The target is a DNA-packaging protein from Oscillospiraceae, or possibly one domain of it. Its site is mostly helical, with a nonpolar patch next to a charged, polar stretch and loops at the edges. The binder is a 124-residue nanobody, numbered sequentially rather than by an antibody scheme. The structures and binding effects described here may be plausible, but all were computed, not measured.

Target sequence: MLTVQDLRAYLRLTSDKLDQEIQDTMDAAKLDLASAGMNDVDNALVDMAIKLYARWKFNYADKADQYRRDYQELKAALALVYPQGEEDQNV

Starting nanobody: DVQLVESGGGLVHPGGSLRLSCAASGRTSSIAARGWFRQAPGKDREFVAAILVSFGIPYYADSVQGRFTISRDNDKNSVYLQMNSLKPEDTAVYYCAASVLYQYGDEYTSRRYWGRGTQVTVSS

Predicted starting complex, target first:
Amino acid sequence: MLTVQDLRAYLRLTSDKLDQEIQDTMDAAKLDLASAGMNDVDNALVDMAIKLYARWKFNYADKADQYRRDYQELKAALALVYPQGEEDQNV
Amino acid sequence: DVQLVESGGGLVHPGGSLRLSCAASGRTSSIAARGWFRQAPGKDREFVAAILVSFGIPYYADSVQGRFTISRDNDKNSVYLQMNSLKPEDTAVYYCAASVLYQYGDEYTSRRYWGRGTQVTVSS
């Protein structure tokens, strides 16, 4: 659903010179989300997580640390909705 | 760490309503999501509903959509599950759950916390 062109606009980039880096960043975000249980999940919150990840990795507006925190918080929240199992998350 | 305590379970007839409560204590400022799961005898624990704390967005399993409503009271560090139009297949132990975000150096991790459960029985 989310495209490289969508992320280019979200990052306020006007040329396609970084499109491969954007694609690589999208792929990395999807793998990280999959490790937390979001395998092949396509919804608005997963799209938001990928957008936050990209803004983190591209240091959008010099606020990478803020986007990193926001990404990790959303990822943790989504992990409750899409659990992978209990054995690795003991109390 | 976080402690979760459920209440409000009981016995109701089909079509009835119950309201479950879950109070959280401890380090509640790092909770990313609060939710409810349930487990019927002989079945795996299944997701029922969650609320994403920073966004206030509720999520529901298909089987309860339109019948159950999750809500929260930040002053009491509590979440609620209003269960309407109850069916016998809703019979289960209902567990409150939370996902808590931790930062260790430059790494983040999350942990899931569970309450002890409250029994809900829907029976004629």
């Amino acid at each position: 659903m989310l495209t490289v062109q969508d992320l280019r606009a979200y990052l306020r980039l006007t040329s396609d010179k970084l499109d491969q880096e954007i694609q690589d960043t999208m792929d990395a975000a999807k793998l990280d989300l999959a490790s937390a249980g979001m395998n092949d999940v396509d919804n608005a919150l997963v799209d938001m997580a990928i957008k936050l990840y990209a803004r983190w990795k591209f240091n959008y507006a010099d606020k990478a640390d803020q986007y990193r925190r926001d990404y990790q918080e959303l990822k943790a929240a989504l992990a409750l909705v899409y659990p992978q199992g209990e054995e690795d998350q003991n109390v | 760490d976080v402690q979760l305590v459920e209440s409000g379970g009981g016995l109701v007839h089909p079509g009835g309503s119950l309201r479950l409560s879950c109070a959280a204590s401890g380090r509640t400022s790092s909770i990313a999501a609060r939710g409810w799961f349930r487990q019927a005898p002989g079945k795996d624990r299944e997701f029922v509903a969650a609320i994403l704390v920073s966004f206030g967005i509720p999520y529901y399993a298909d089987s309860v959509q339109g019948r159950f409503t999750i809500s929260r009271d930040n002053d009491k560090n509590s979440v609620y599950l209003q269960m309407n139009s109850l069916k016998p297949e809703d019979t289960a132990v209902y567990y409150c759950a939370a996902s808590v975000l931790y930062q260790y150096g430059d790494e983040y991790t999350s942990r899931r916390y569970w309450g002890r459960g409250t029994q809900v029985t829907v029976s004629s």

In the starting model, the nanobody's CDR1 lay over target A76, A77 and L80, while CDR2 reached L45, E73, L74, A77 and V81. CDR3 ran from target R68, R69 and Q72 to L80, and framework residues F37 and F47 met target L80 and V81. Each step made substitutions in the current lead, the best nanobody so far, and was compared with it.

When S110→L was introduced into CDR3, predicted binding weakened. Leucine rested against target A76 just as serine had, so its extra bulk found no new partner. Elsewhere, binder S54 lost its hydrogen bond to target E73, and binder R112 came away from target L80.

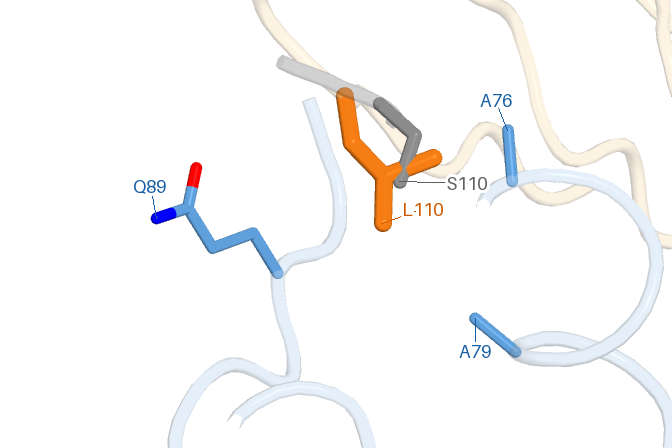
S110→L near target A76, A79 and Q89, with the old side chain in gray, the new one in orange and target residues in blue. These views use one predicted model apiece and draw its polar contacts as dashes; the text follows the consensus of the predictions, so the two can differ.

With L101→E, also in CDR3, binding was expected to decrease. Leucine had spanned target R69, Q72, E73 and A76, whereas glutamate kept only A76, perhaps because its negative charge sat poorly near E73. The backbone hydrogen bond from binder D106 to target R68 disappeared too, and new CDR2 contacts with target M48, L52 and D70 did not compensate.

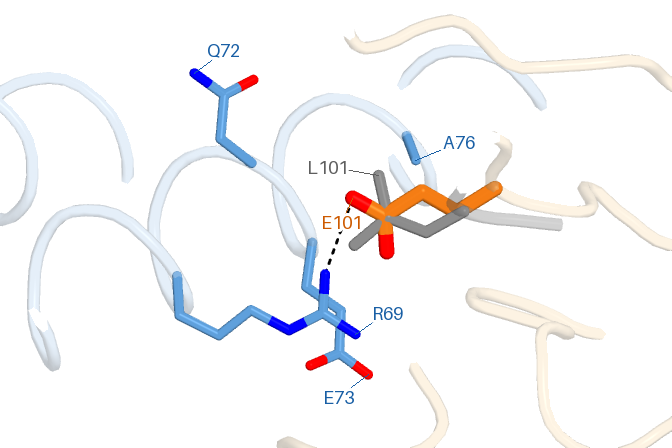
L101→E beside target R69, Q72, E73 and A76.

I57→Q/S99→H produced far looser predicted binding. In CDR2, I57 had only grazed target L45, while S99 in CDR3 had hydrogen-bonded to the backbone of target A76 and touched L80. The variant could not be placed reliably on the target. A histidine ring may be too bulky so near the helix, but either substitution could have been responsible.

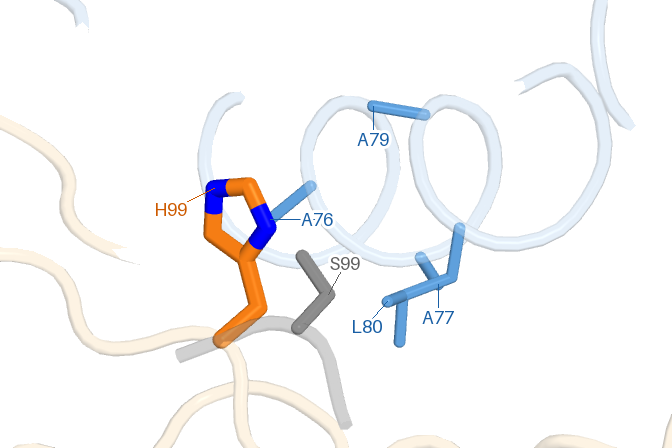
S99→H with target A76, A77, A79 and L80.

With D106→R in CDR3, the modelled complex seemed about as tightly bound as before. This position hydrogen-bonded to target R68 through its backbone, which probably explains why it tolerated a charge reversal. Arginine kept that bond, though it placed a positive charge near R68. The starting design remained the lead.

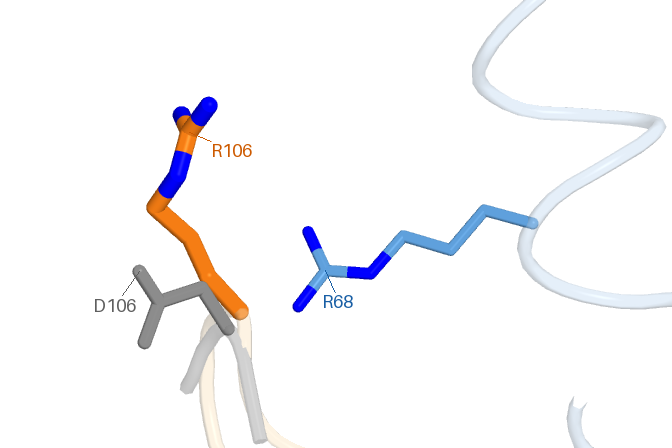
D106→R next to target R68.

When A32→V/F55→Y was introduced, predicted binding improved. In CDR1, valine kept alanine's contacts with target A76 and A77 and also reached E73. In CDR2, tyrosine held on to target L74 and added L45. Binder L52 shifted from target L45 to L78, and binder Y59 met target N43. Both modest enlargements plausibly filled spare room, though their effects could not be separated. This variant became the current lead.

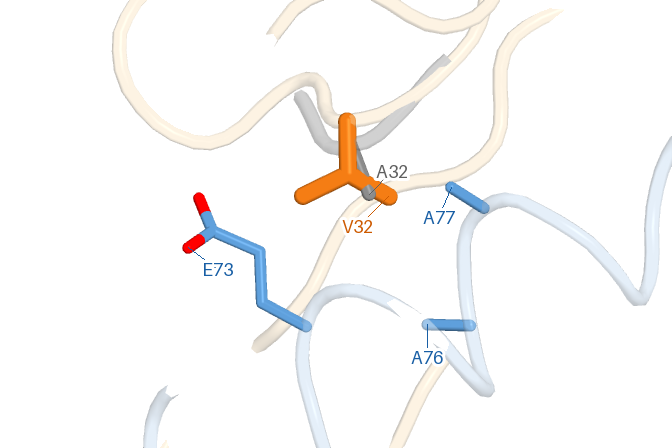
A32→V against target E73, A76 and A77.

The Y55→F/R112→K variant was expected to bind less well than the new lead. Phenylalanine retained target L45 and L74. In CDR3, however, lysine gave up arginine's contacts with target L80 and P83, instead touching A79 and hydrogen-bonding to its backbone. Binder L52 also lost target L78, I57 lost L45, and Y59 lost its hydrogen bond to N43. Even conservative substitutions could apparently unsettle their neighbours.

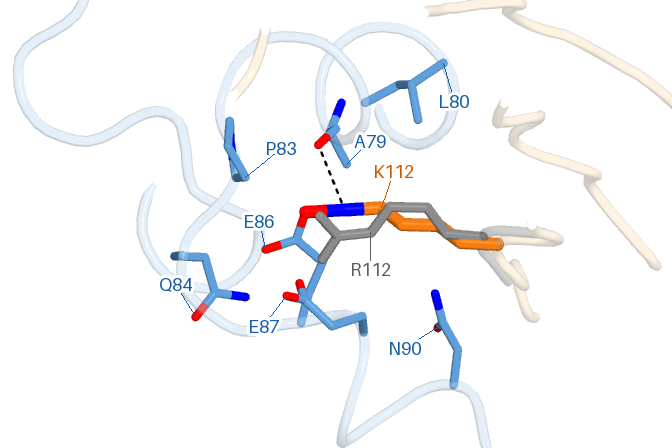
R112→K among target A79, L80, P83, Q84, E86, E87 and N90.

Q103→D/R112→T, both in CDR3, gave much looser binding in the model. Position 103 only skimmed target R69 with either side chain, so aspartate formed no salt bridge. Threonine at 112 kept target L80 but no longer reached P83. That small change in contacts did not explain so large a drop.

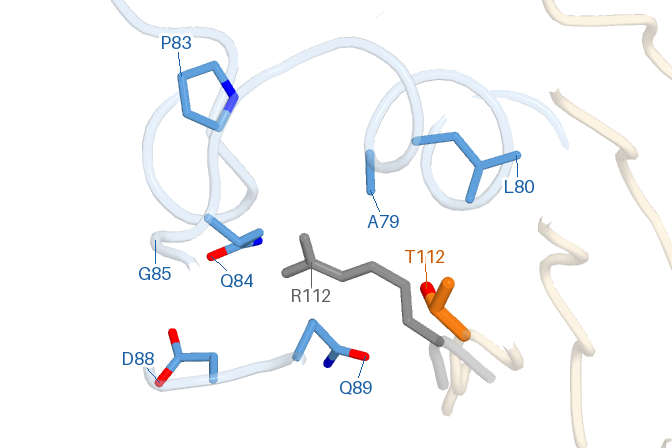
R112→T with target A79, L80, P83, Q84, G85, D88 and Q89.

With V32→Y, the complex seemed far more loosely bound, and no dependable binding arrangement was predicted. Valine had fitted against target E73, A76 and A77. Alanines leave a helix surface open to close approach, and a tyrosine ring was probably too large for the space between that surface and CDR1.

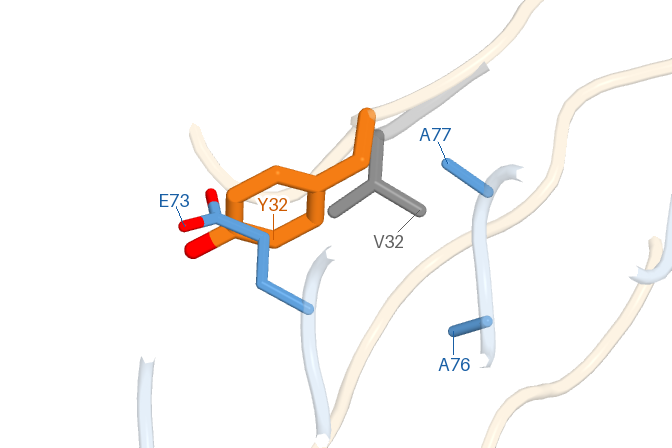
V32→Y laid onto the earlier design's pose, beside target E73, A76 and A77.

When L52→S/R112→N was introduced, predicted binding weakened sharply. Binder L52 had covered target A77 and L78, but serine merely brushed L74. Asparagine at 112 kept target L80 and lost P83. CDR1 loosened as well, with V32 leaving target A76 and A77 and A33 leaving L80. Binder Y55 gained a hydrogen bond to target D70, apparently a poor trade for so much nonpolar contact.

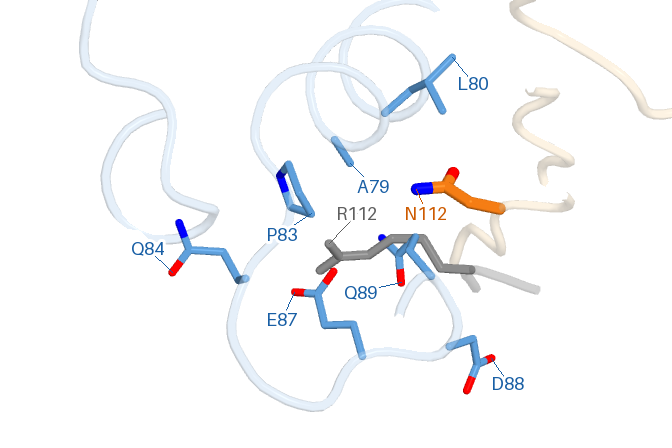
R112→N with target A79, L80, P83, Q84, E87, D88 and Q89.

For Y59→E/E107→P, binding was expected to fall steeply. In CDR2, Y59 had hydrogen-bonded to target N43 and leaned on V81. Glutamate lost N43 and put a charge against nonpolar L45 and V81, which was probably costly. Proline at CDR3 position 107 stayed peripheral, much like the glutamate it replaced. Salt bridges appeared from binder D106 to target R68 and from binder R112 to target D88, but CDR2 lost contacts with L78 and L45.

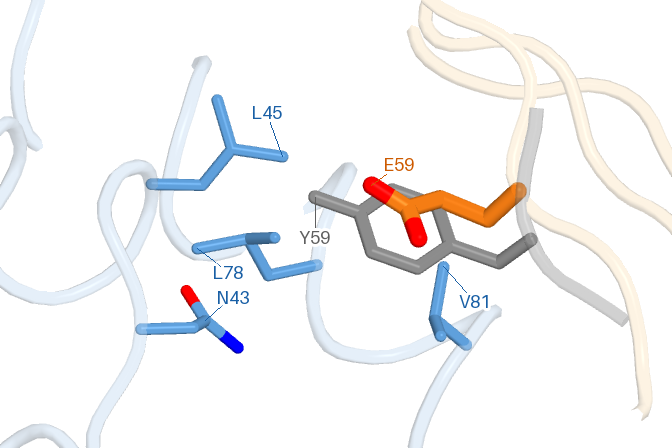
Y59→E near target N43, L45, L78 and V81.

Y59→F alone produced roughly equivalent predicted binding. Without the hydroxyl, the hydrogen bond to target N43 vanished, but the ring stayed on V81 and picked up L45. This suggested that the hydrogen bond was dispensable so long as a nonpolar ring covered the patch. The lead kept its tyrosine.

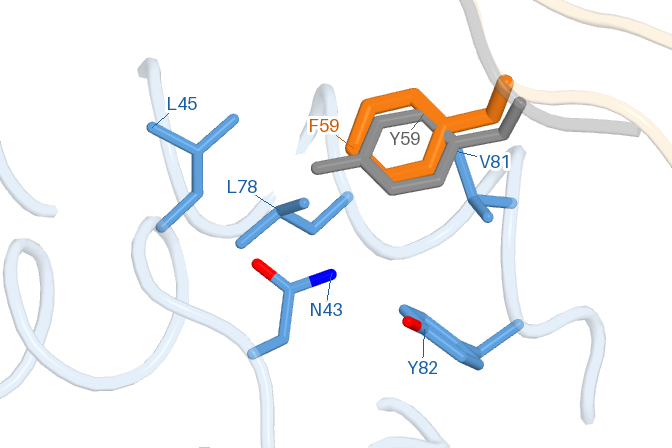
Y59→F with target N43, L45, L78, V81 and Y82.

With V32→A/S99→T, the modelled complex seemed more loosely bound. Returning to alanine lost target E73, and binder Y55 slipped off target L45. Threonine kept the hydrogen bond to the backbone of target A76 and added contact with L80, which serine lacked in this lead, while binder R111 bonded to target Q89. The result fitted a useful role for valine, though threonine may have contributed to the decline.

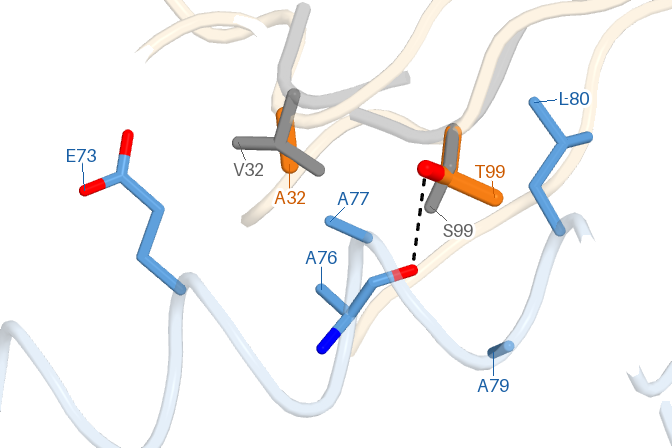
V32→A/S99→T beside target E73, A76, A77, A79 and L80.

When G35→E/L52→V was introduced, predicted binding was greatly weakened and the model settled on no trustworthy placement. G35 in CDR1 had been just within reach of target L80, so glutamate may have forced bulk and charge against that leucine. Valine also shortened the side chain that had covered target A77 and L78. Either could have disrupted the fit.

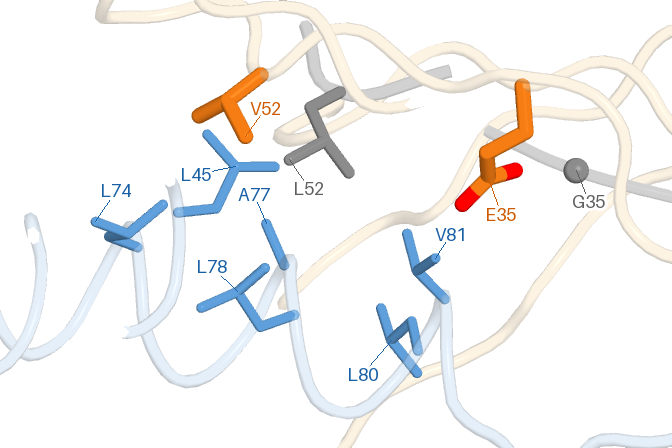
G35→E/L52→V with target L45, L74, A77, L78, L80 and V81.

With R34→M/L52→I, binding was expected to increase. Position 34 in CDR1 had little contact with target L80 before or after. Isoleucine at 52 kept target A77 and L78 and added L45, which binder Y59 now touched as well. The contacts pointed to isoleucine's different branching as a better match for the nonpolar patch, although a contribution from methionine could not be excluded. Both substitutions entered the current lead.

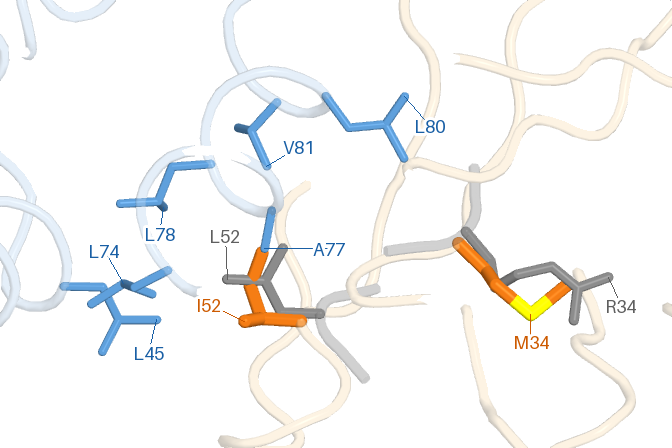
R34→M/L52→I with target L45, L74, A77, L78, L80 and V81.

Y59→H/L101→R yielded much looser computed binding. Histidine stayed on target L45 and V81 but exchanged the hydrogen bond to N43 for one to Y82. Arginine replaced leucine's snug contact with target Q72 and E73 with a salt bridge to E73, and binder Y108 lost target R68. The new polar links seemingly could not make up for the loss of nonpolar surface.

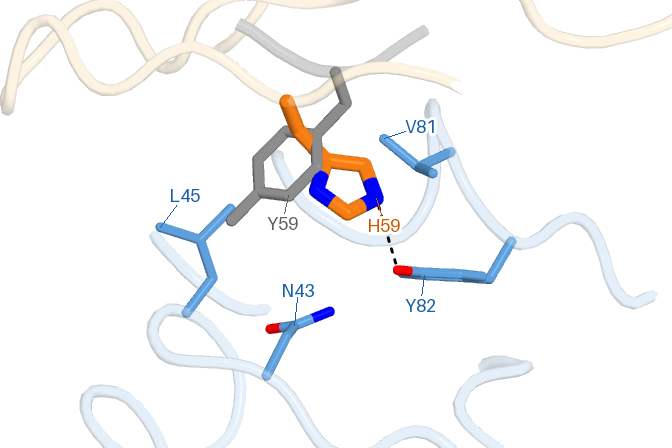
Y59→H near target N43, L45, V81 and Y82.

With V32→N/Y108→E, the predicted complex seemed far more loosely bound, and its geometry was too uncertain to read. Asparagine brought a polar amide to the position facing target A76 and A77. Glutamate removed the CDR3 ring that had lain along target R68, R69 and Q72. An acid might look well suited to those arginines, but this pair gave no support to the idea.

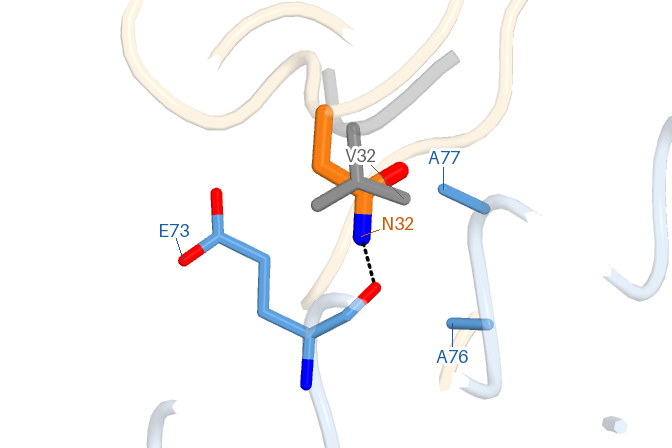
V32→N beside target E73, A76 and A77.

When S99→N was introduced on its own, predicted binding improved. Asparagine preserved serine's hydrogen bond to the backbone of target A76 and also lay against L80. Its slightly longer side chain probably served both purposes comfortably. Threonine had made the same contacts in a weaker double variant, so reaching L80 was no guarantee of a gain. N99 was carried forward.

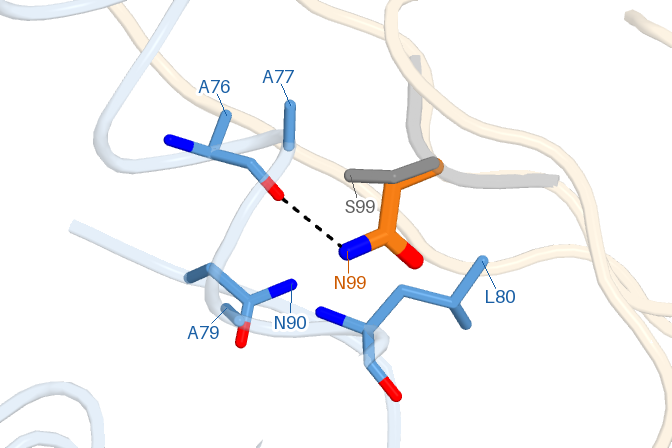
S99→N with target A76, A77, A79, L80 and N90.

That variant was the best overall. It carried A32→V/R34→M/L52→I/F55→Y/S99→N and was predicted to bind far better than the starting nanobody, with a confidently modelled interface.

Final nanobody: DVQLVESGGGLVHPGGSLRLSCAASGRTSSIVAMGWFRQAPGKDREFVAAIIVSYGIPYYADSVQGRFTISRDNDKNSVYLQMNSLKPEDTAVYYCAANVLYQYGDEYTSRRYWGRGTQVTVSS

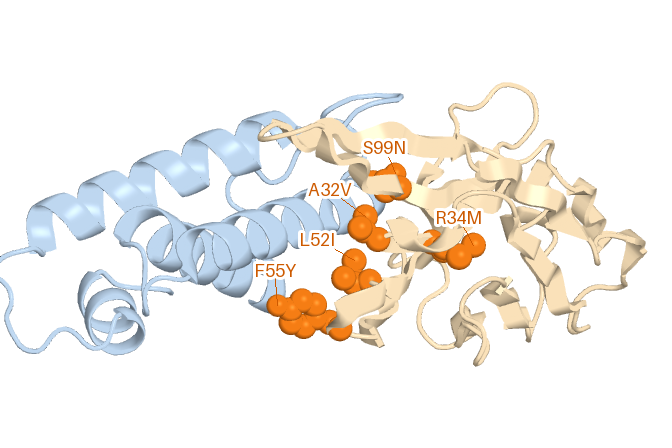
The whole final complex, with the target in pale blue, the binder in pale orange and side chains that differ from the start as orange spheres.

The predictions favored close, mostly nonpolar coverage of target L45, A76, A77, L78, L80 and V81. On the binder, that meant a small branched side chain such as valine at 32, isoleucine at 52, tyrosine at 55, and either tyrosine or phenylalanine at 59. Binder A33, F37 and A50 surrounded target L80, and F47 covered V81. Position 99 did best with asparagine, which could bond to the target backbone while touching L80.

Along the polar stretch, the models preferred binder L101 and Y108 lying against the target's long side chains, while the backbone contact at 106 accepted either charge. Arginine at 112, reaching target L80 and P83, was the safest choice, though its replacements were only tried in pairs. The predictions argued against extra bulk at 110, a large ring at 32 and glutamate at 101. Less directly, they discouraged polar residues at 32 and 52, shorter ones at 52, and charges at 35, 59 or 108. Above all, they favored small refinements of fit over new salt bridges gained at the expense of nonpolar contact.